# Mutating a nanobody against a Sel1 repeat protein

An arginine stands out on the largely helical site of this target, a Sel1 repeat family protein from a Methylococcales bacterium. It offers the starting nanobody's CDR3 loop a positive charge, hydrogen bonds and a long side chain to lean against.

Target sequence: MNSIESAQQYLTVAETGDVQAQFTLALMYANGHGGLVKDYIFAHKWATMAAMNGNAEAAMLVELLIPQMTHQAIEESRKMIRNCKSNKL

Starting nanobody: QVQLQESGGGLVQPGGSLRLSCAASGFTLKYYIMGWFRQAPGKEREFVAASSGSDGSTNYADSVKGRFTISTDNAKNTVYLQMNSLNSGDTAVYYCAAVVEGDDIATTSDEFDYWGQGTQVTVSS

Co-folded model of the target and the binder:
């Protein structure tokens, strides 16, 4: 489905902790959809957030992303994830 | 879905040994840093050991060096903690944890994303 849905709507919902919105946003970053520039660091961040909350498809997306990322990019994503866990504002 | 399930805890005499296991599902160990943490009643959760999934390198807390060994069995997607020469200071709930491997070694609990439920180890005289 090549919806022209805005990434902003998914970002707002994902930030509230909605697991499916987090996974959808991760896919959008992985593919550059919804007005986003393709970005594996953000894709990894949002997929990990969804996977931690039980989304199996997001866990599979993380494993697809990892071989395409440098360890430095993964480390940057890990910092974002830690910030999200400690600062849920 | 990602799960980590610890087993092998129990009651052991001082000087004794136990082997903890952590069965991982929903991800492949080789991409991850696997870690063991422990928490005694009234104390903070503390780092015990970690293993790199990519090159097998390990890191240990000073309090367990030479007594504990972390290892992996990739065929079983399982991480182990061999604990030897146990003493009363090792009494705790032991937790398995995982995070995707990046540049930095992971040795603090806030660095890890996936956690098991814990298994109790009790060392009694």
């Amino acid at each position: 489905m090549n919806s022209i849905e805005s990434a902003q709507q998914y970002l707002t919902v994902a930030e509230t902790g909605d697991v499916q919105a987090q996974f959808t946003l991760a896919l959008m970053y992985a593919n550059g959809h919804g007005g986003l520039v393709k970005d594996y660091i953000f894709a990894h961040k949002w997929a990990t957030m969804a996977a931690m909350n039980g989304n199996a498809e997001a866990a599979m997306l993380v494993e697809l992303l990892i071989p395409q990322m440098t360890h430095q990019a993964i480390e940057e994503s890990r910092k974002m994830i830690r910030n999200c866990k400690s600062n849920k504002l | 879905q990602v799960q980590l399930q610890e087993s092998g805890g129990g009651l052991v005499q001082p000087g004794g040994s136990l082997r903890l296991s952590c069965a991982a599902s929903g991800f492949t160990l080789k991409y991850y840093i696997m870690g063991w943490f422990r928490q005694a009643p009234g104390k903070e959760r503390e780092f015990v050991a970690a293993s790199s999934g990519s090159d097998g390198s390990t890191n240990y807390a000073d309090s367990v060096k030479g007594r504990f060994t972390i290892s992996t069995d990739n065929a079983k997607n399982t991480v182990y903690l061999q604990m030897n020469s146990l003493n009363s200071g090792d009494t705790a709930v032991y937790y398995c944890a995982a995070v995707v491997e990046g540049d930095d070694i992971a040795t603090t609990s806030d660095e890890f994303d996936y956690w098991g439920q814990g298994t109790q180890v009790t060392v009694s005289s």

All structures and binding effects here are computed estimates that experiments have yet to confirm. Residues are numbered sequentially along each chain, not by an antibody scheme. Each round mutates the current lead, meaning the best design so far.

## Round 1: Y32R

Is Y32R a downgrade from the starting design?

Result: Yes, a large predicted downgrade. In CDR1, Y32 only grazes target V62, E63 and I66. Arginine could in principle pair with that glutamate, but the variant has no reliable bound model, so the cause is uncertain. Y32 stays.

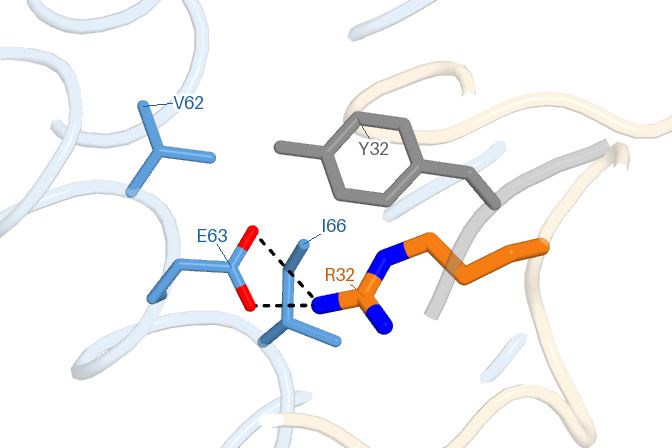
Y32R beside target V62, E63 and I66, with the old side chain gray, the new one orange and target residues blue. These views use one predicted model apiece and draw its polar contacts as dashes; the description keeps to bonds found in a majority of the models.

## Round 2: A106E

What happens to binding with A106E?

Result: It is predicted to go down. In CDR3, A106 brushes target R78, whereas glutamate packs against it and forms a salt bridge. Binder E111 also gains a bridge to target R82. However, binder E106 and D103 now lie near the negative target E75, and D103 loses its packing on target H71. These costs may outweigh the new bridges. Alanine is retained.

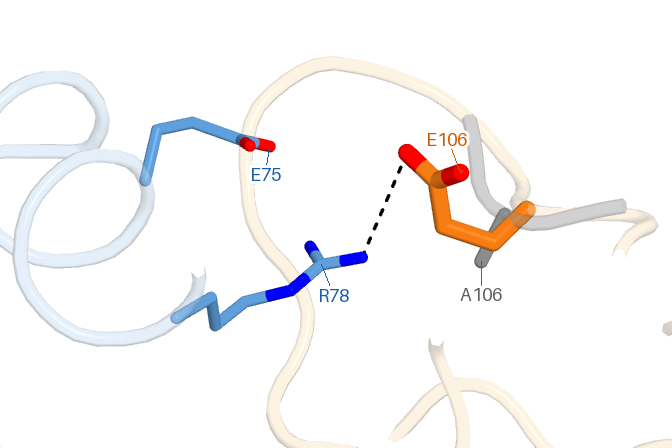
A106E with target E75 and R78.

## Round 3: E111N

Briefly: E111N and binding?

Result: Little predicted effect. E111 in CDR3 forms a salt bridge with target R78 and rests against target R82, while the shorter, neutral asparagine hardly reaches either. The bridge therefore seems dispensable, though the current lead keeps E111.

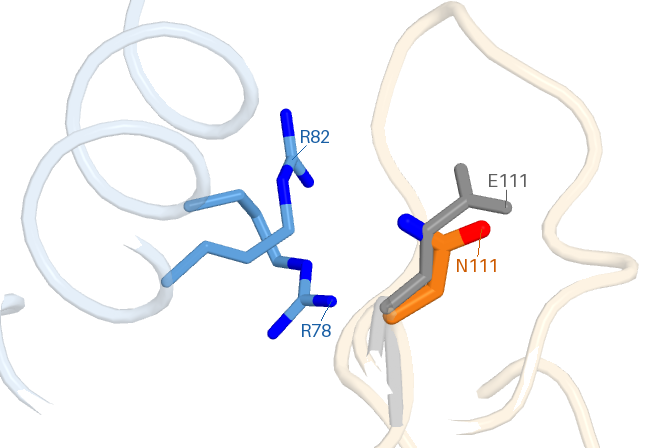
E111N with target R78 and R82.

## Round 4: V99G

Does V99G favor or disfavor binding?

Result: It is predicted to disfavor binding strongly. V99 in CDR3 packs against target R78, and the glycine variant cannot be placed with confidence. Removing the side chain may both cost that packing and slacken the loop. Valine stays.

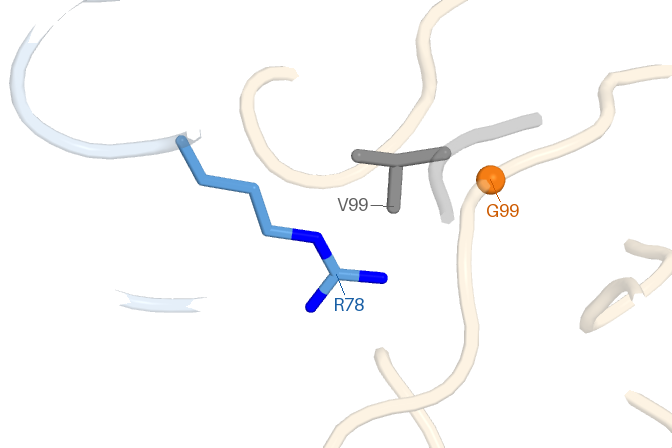
V99G with target R78.

## Round 5: F27S

Does the F27S variant bind more tightly or more loosely than the current lead?

Result: Far more loosely, by prediction. F27 in CDR1 scarcely meets target E63, yet serine leaves no dependable pose. So faint a contact does not explain the loss; perhaps the ring supports the loop itself. The mutation is dropped.

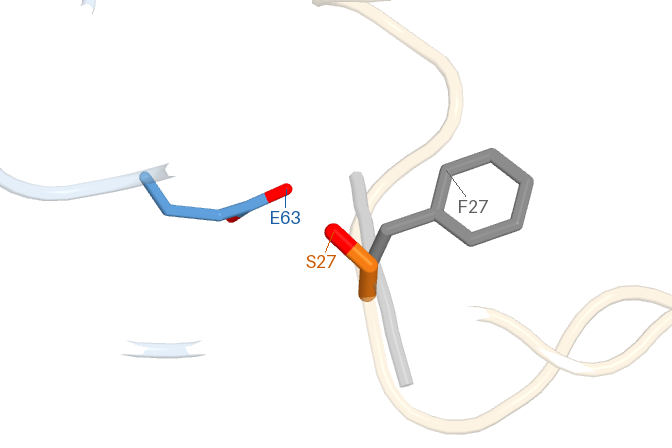
F27S laid onto the earlier design's pose, with target E63.

## Round 6: Y31F

Would Y31F tighten or loosen the grip on the target?

Result: Neither, as modelled. Both rings at this CDR1 position lie against target E63, I66 and P67, suggesting that the hydroxyl adds little. The current lead is unchanged.

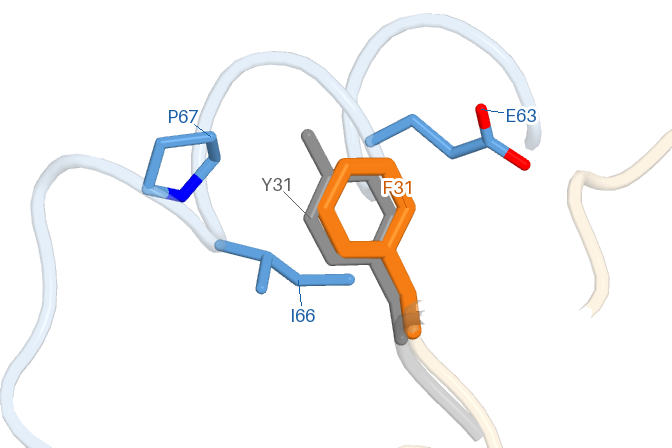
Y31F with target E63, I66 and P67.

## Round 7: F112Q

Should F112Q count as a step down from the current lead?

Result: Yes, a predicted downgrade. This CDR3 position keeps its backbone hydrogen bond to target K85, but neighboring binder D113 loses its salt bridge to that lysine. Binder E111 gains one with target R82, apparently without compensating. The ring may help position its neighbors, and it is kept.

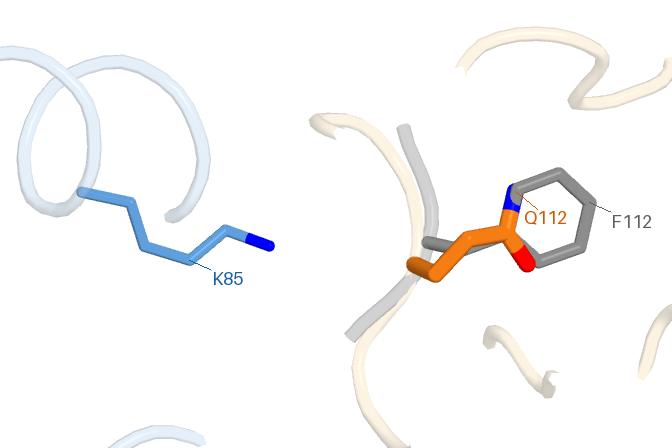
F112Q with target K85.

## Round 8: D110E

What becomes of binding in the D110E variant?

Result: It is expected to stay put. D110 in CDR3 skims target R82 and K85. The longer glutamate keeps the charge, packs against the arginine and makes a backbone hydrogen bond to the lysine. These added contacts bring no clear benefit, so D110 remains.

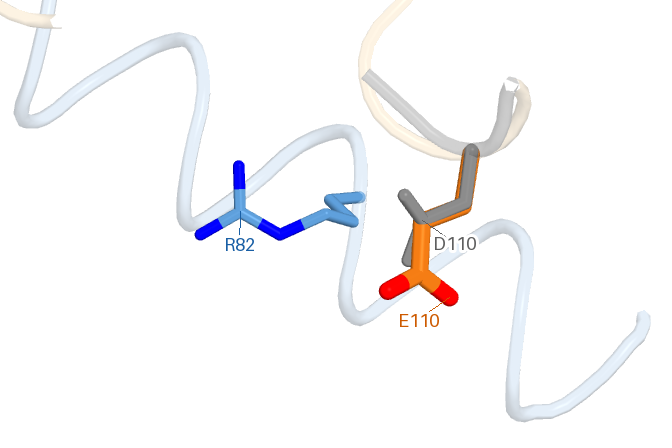
D110E with target R82.

## Round 9: F27N

In short, what does F27N do to binding?

Result: It impairs predicted binding severely. Asparagine replaces the CDR1 ring that grazes target E63 and, like serine, yields no trustworthy pose. Both polar replacements may lack the hydrophobic bulk this loop needs. F27 stays.

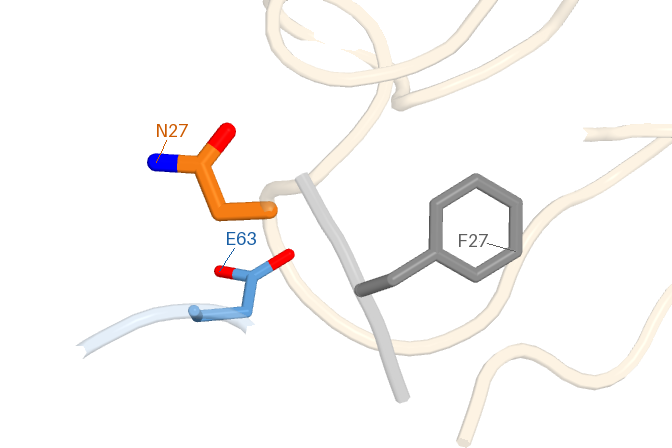
F27N laid onto the earlier design's pose, with target E63.

## Round 10: F112S

Is F112S favorable or unfavorable for binding?

Result: Highly unfavorable, as computed. F112 has a backbone hydrogen bond to target K85, which serine could in principle keep, yet no convincing complex emerges. Together with F112Q, this suggests that the ring helps shape CDR3. Serine is set aside.

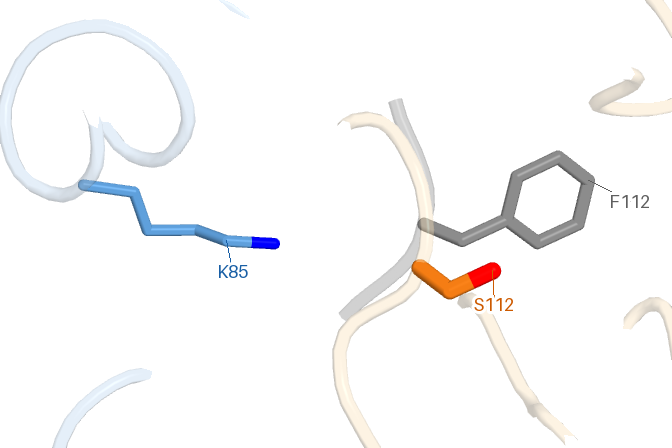
F112S with target K85.

## Round 11: G102K

Would the G102K variant hold the target more tightly or more loosely?

Result: Much more loosely, the prediction says. G102 in CDR3 hydrogen-bonds through its backbone to target H71, while the lysine variant's placement is unreliable. A long side chain may crowd the site or disturb a turn that suits glycine. G102 is retained.

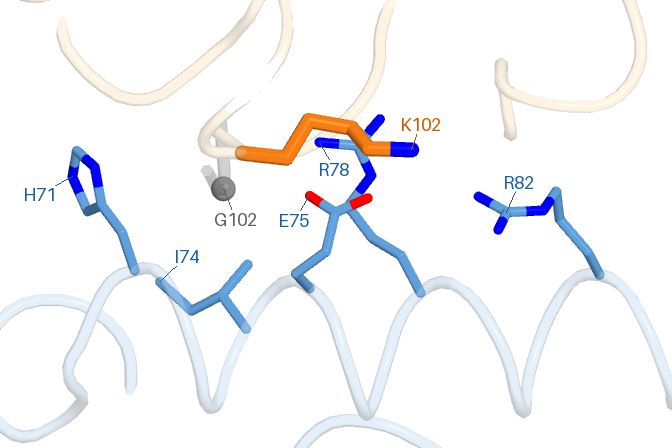
G102K laid onto the earlier design's pose, with target H71, I74, E75, R78 and R82.

## Round 12: T28Q

Does T28Q tighten or loosen the grip?

Result: Neither is predicted. At this CDR1 position, glutamine reproduces threonine's backbone and side-chain hydrogen bonding to target E63, so either polar residue appears to serve. The current lead keeps T28.

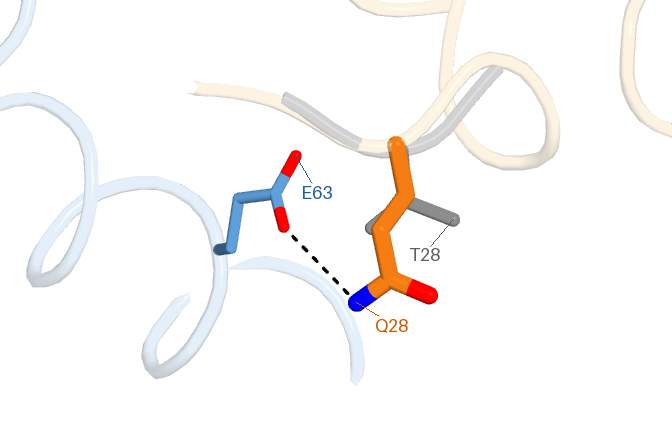
T28Q with target E63.

## Round 13: V100A

Is V100A a downgrade from the current lead?

Result: No, a predicted upgrade. V100 in CDR3 packs against target H44, I66 and I74 and makes a backbone hydrogen bond to target R78. Alanine only brushes these residues, but binder Y32 now packs against target I66, and binder E101 against target H71. The smaller side chain may let both loops settle more comfortably. This variant becomes the current lead.

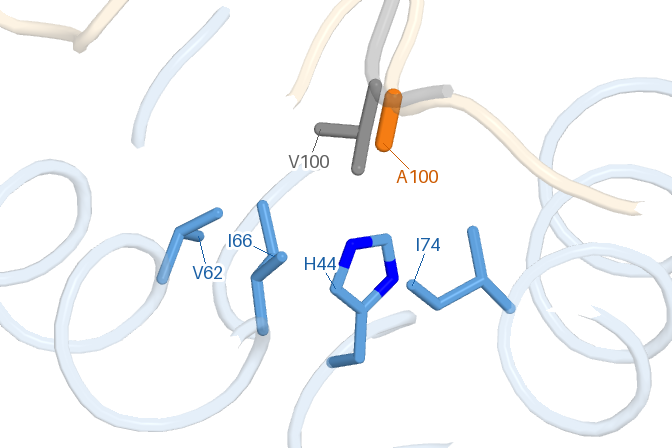
V100A with target H44, V62, I66 and I74.

## Round 14: F112Y

What happens to binding when F112Y is added?

Result: It is predicted to hold steady. The backbone hydrogen bond to target K85 persists. Elsewhere, binder Y31 gains packing on target E63 and binder A100 a backbone hydrogen bond to target R78, while binder E111 approaches the like-charged target E75. Tolerance of tyrosine fits a preference for an aromatic ring here, but the mutation is not carried forward.

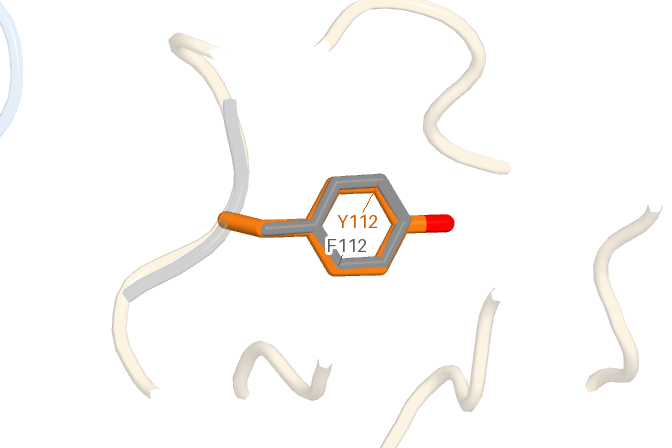
F112Y, with no target residue close enough to be drawn.

## Round 15: Y31H

Briefly, how does Y31H affect binding?

Result: It improves predicted binding. In the current lead, Y31 rests on target I66 and P67; the smaller histidine keeps only the isoleucine contact. Around target E63, binder F27 and Y32 gain packing and Y32 adds a hydrogen bond, while binder T28 loses its side-chain bond. The benefit plausibly comes from this reseating of CDR1. Y31H joins V100A in the current lead.

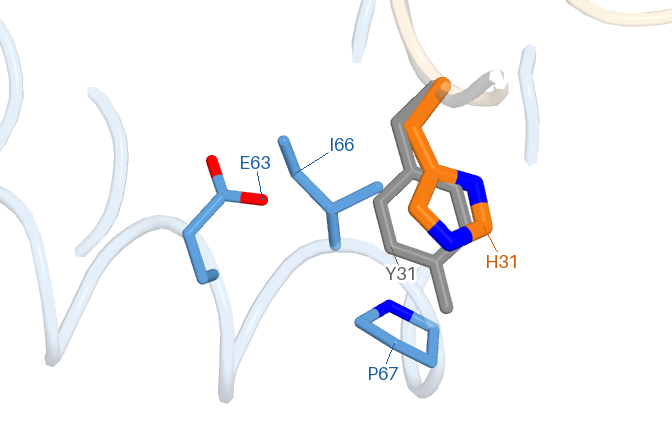
Y31H with target E63, I66 and P67.

## Round 16: Y32R

With V100A and Y31H in place, does Y32R favor or disfavor binding?

Result: It strongly disfavors modelled binding. Y32 now hydrogen-bonds to target E63 and lies against target E63 and I66. Arginine again gives no credible pose, suggesting that a flexible, positive side chain cannot stand in for the ring in either setting. Tyrosine stays.

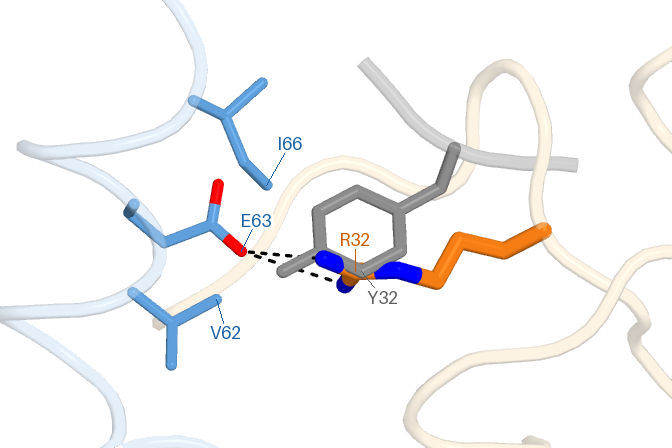
Y32R with target V62, E63 and I66.

## What this target wants from a binder

The best design carries Y31H and V100A. It is predicted to bind far better than the start, with a confidently modelled interface.

Final nanobody: QVQLQESGGGLVQPGGSLRLSCAASGFTLKHYIMGWFRQAPGKEREFVAASSGSDGSTNYADSVKGRFTISTDNAKNTVYLQMNSLNSGDTAVYYCAAVAEGDDIATTSDEFDYWGQGTQVTVSS

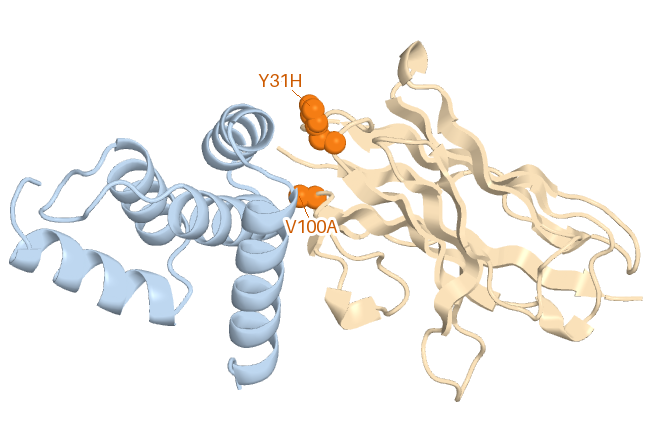
The final complex, with the target pale blue, the binder pale orange and side chains that differ from the start as orange spheres.

In CDR1, which covers target E63 and I66, the predictions favor aromatic F27 and Y32, a compact histidine at 31, and a polar residue such as threonine at 28.

In CDR3, they favor valine at 99 against target R78, small side chains at 100 and 102, and an aromatic ring at 112. Binder E101, D103 and D104 line the target helix from H71 to R78. Binder D113 pairs with target K85 and, together with binder Y114, covers target T48, A51 and M52, though none of these binder residues is tested by mutation.

The predictions argue against arginine at binder position 32, glycine at 99, lysine at 102, swapping the rings at 27 or 112 for smaller polar groups, and adding an acid at 106 near target E75. Extra salt bridges do not guarantee a predicted gain, and a residue with little direct contact may still hold its loop in shape.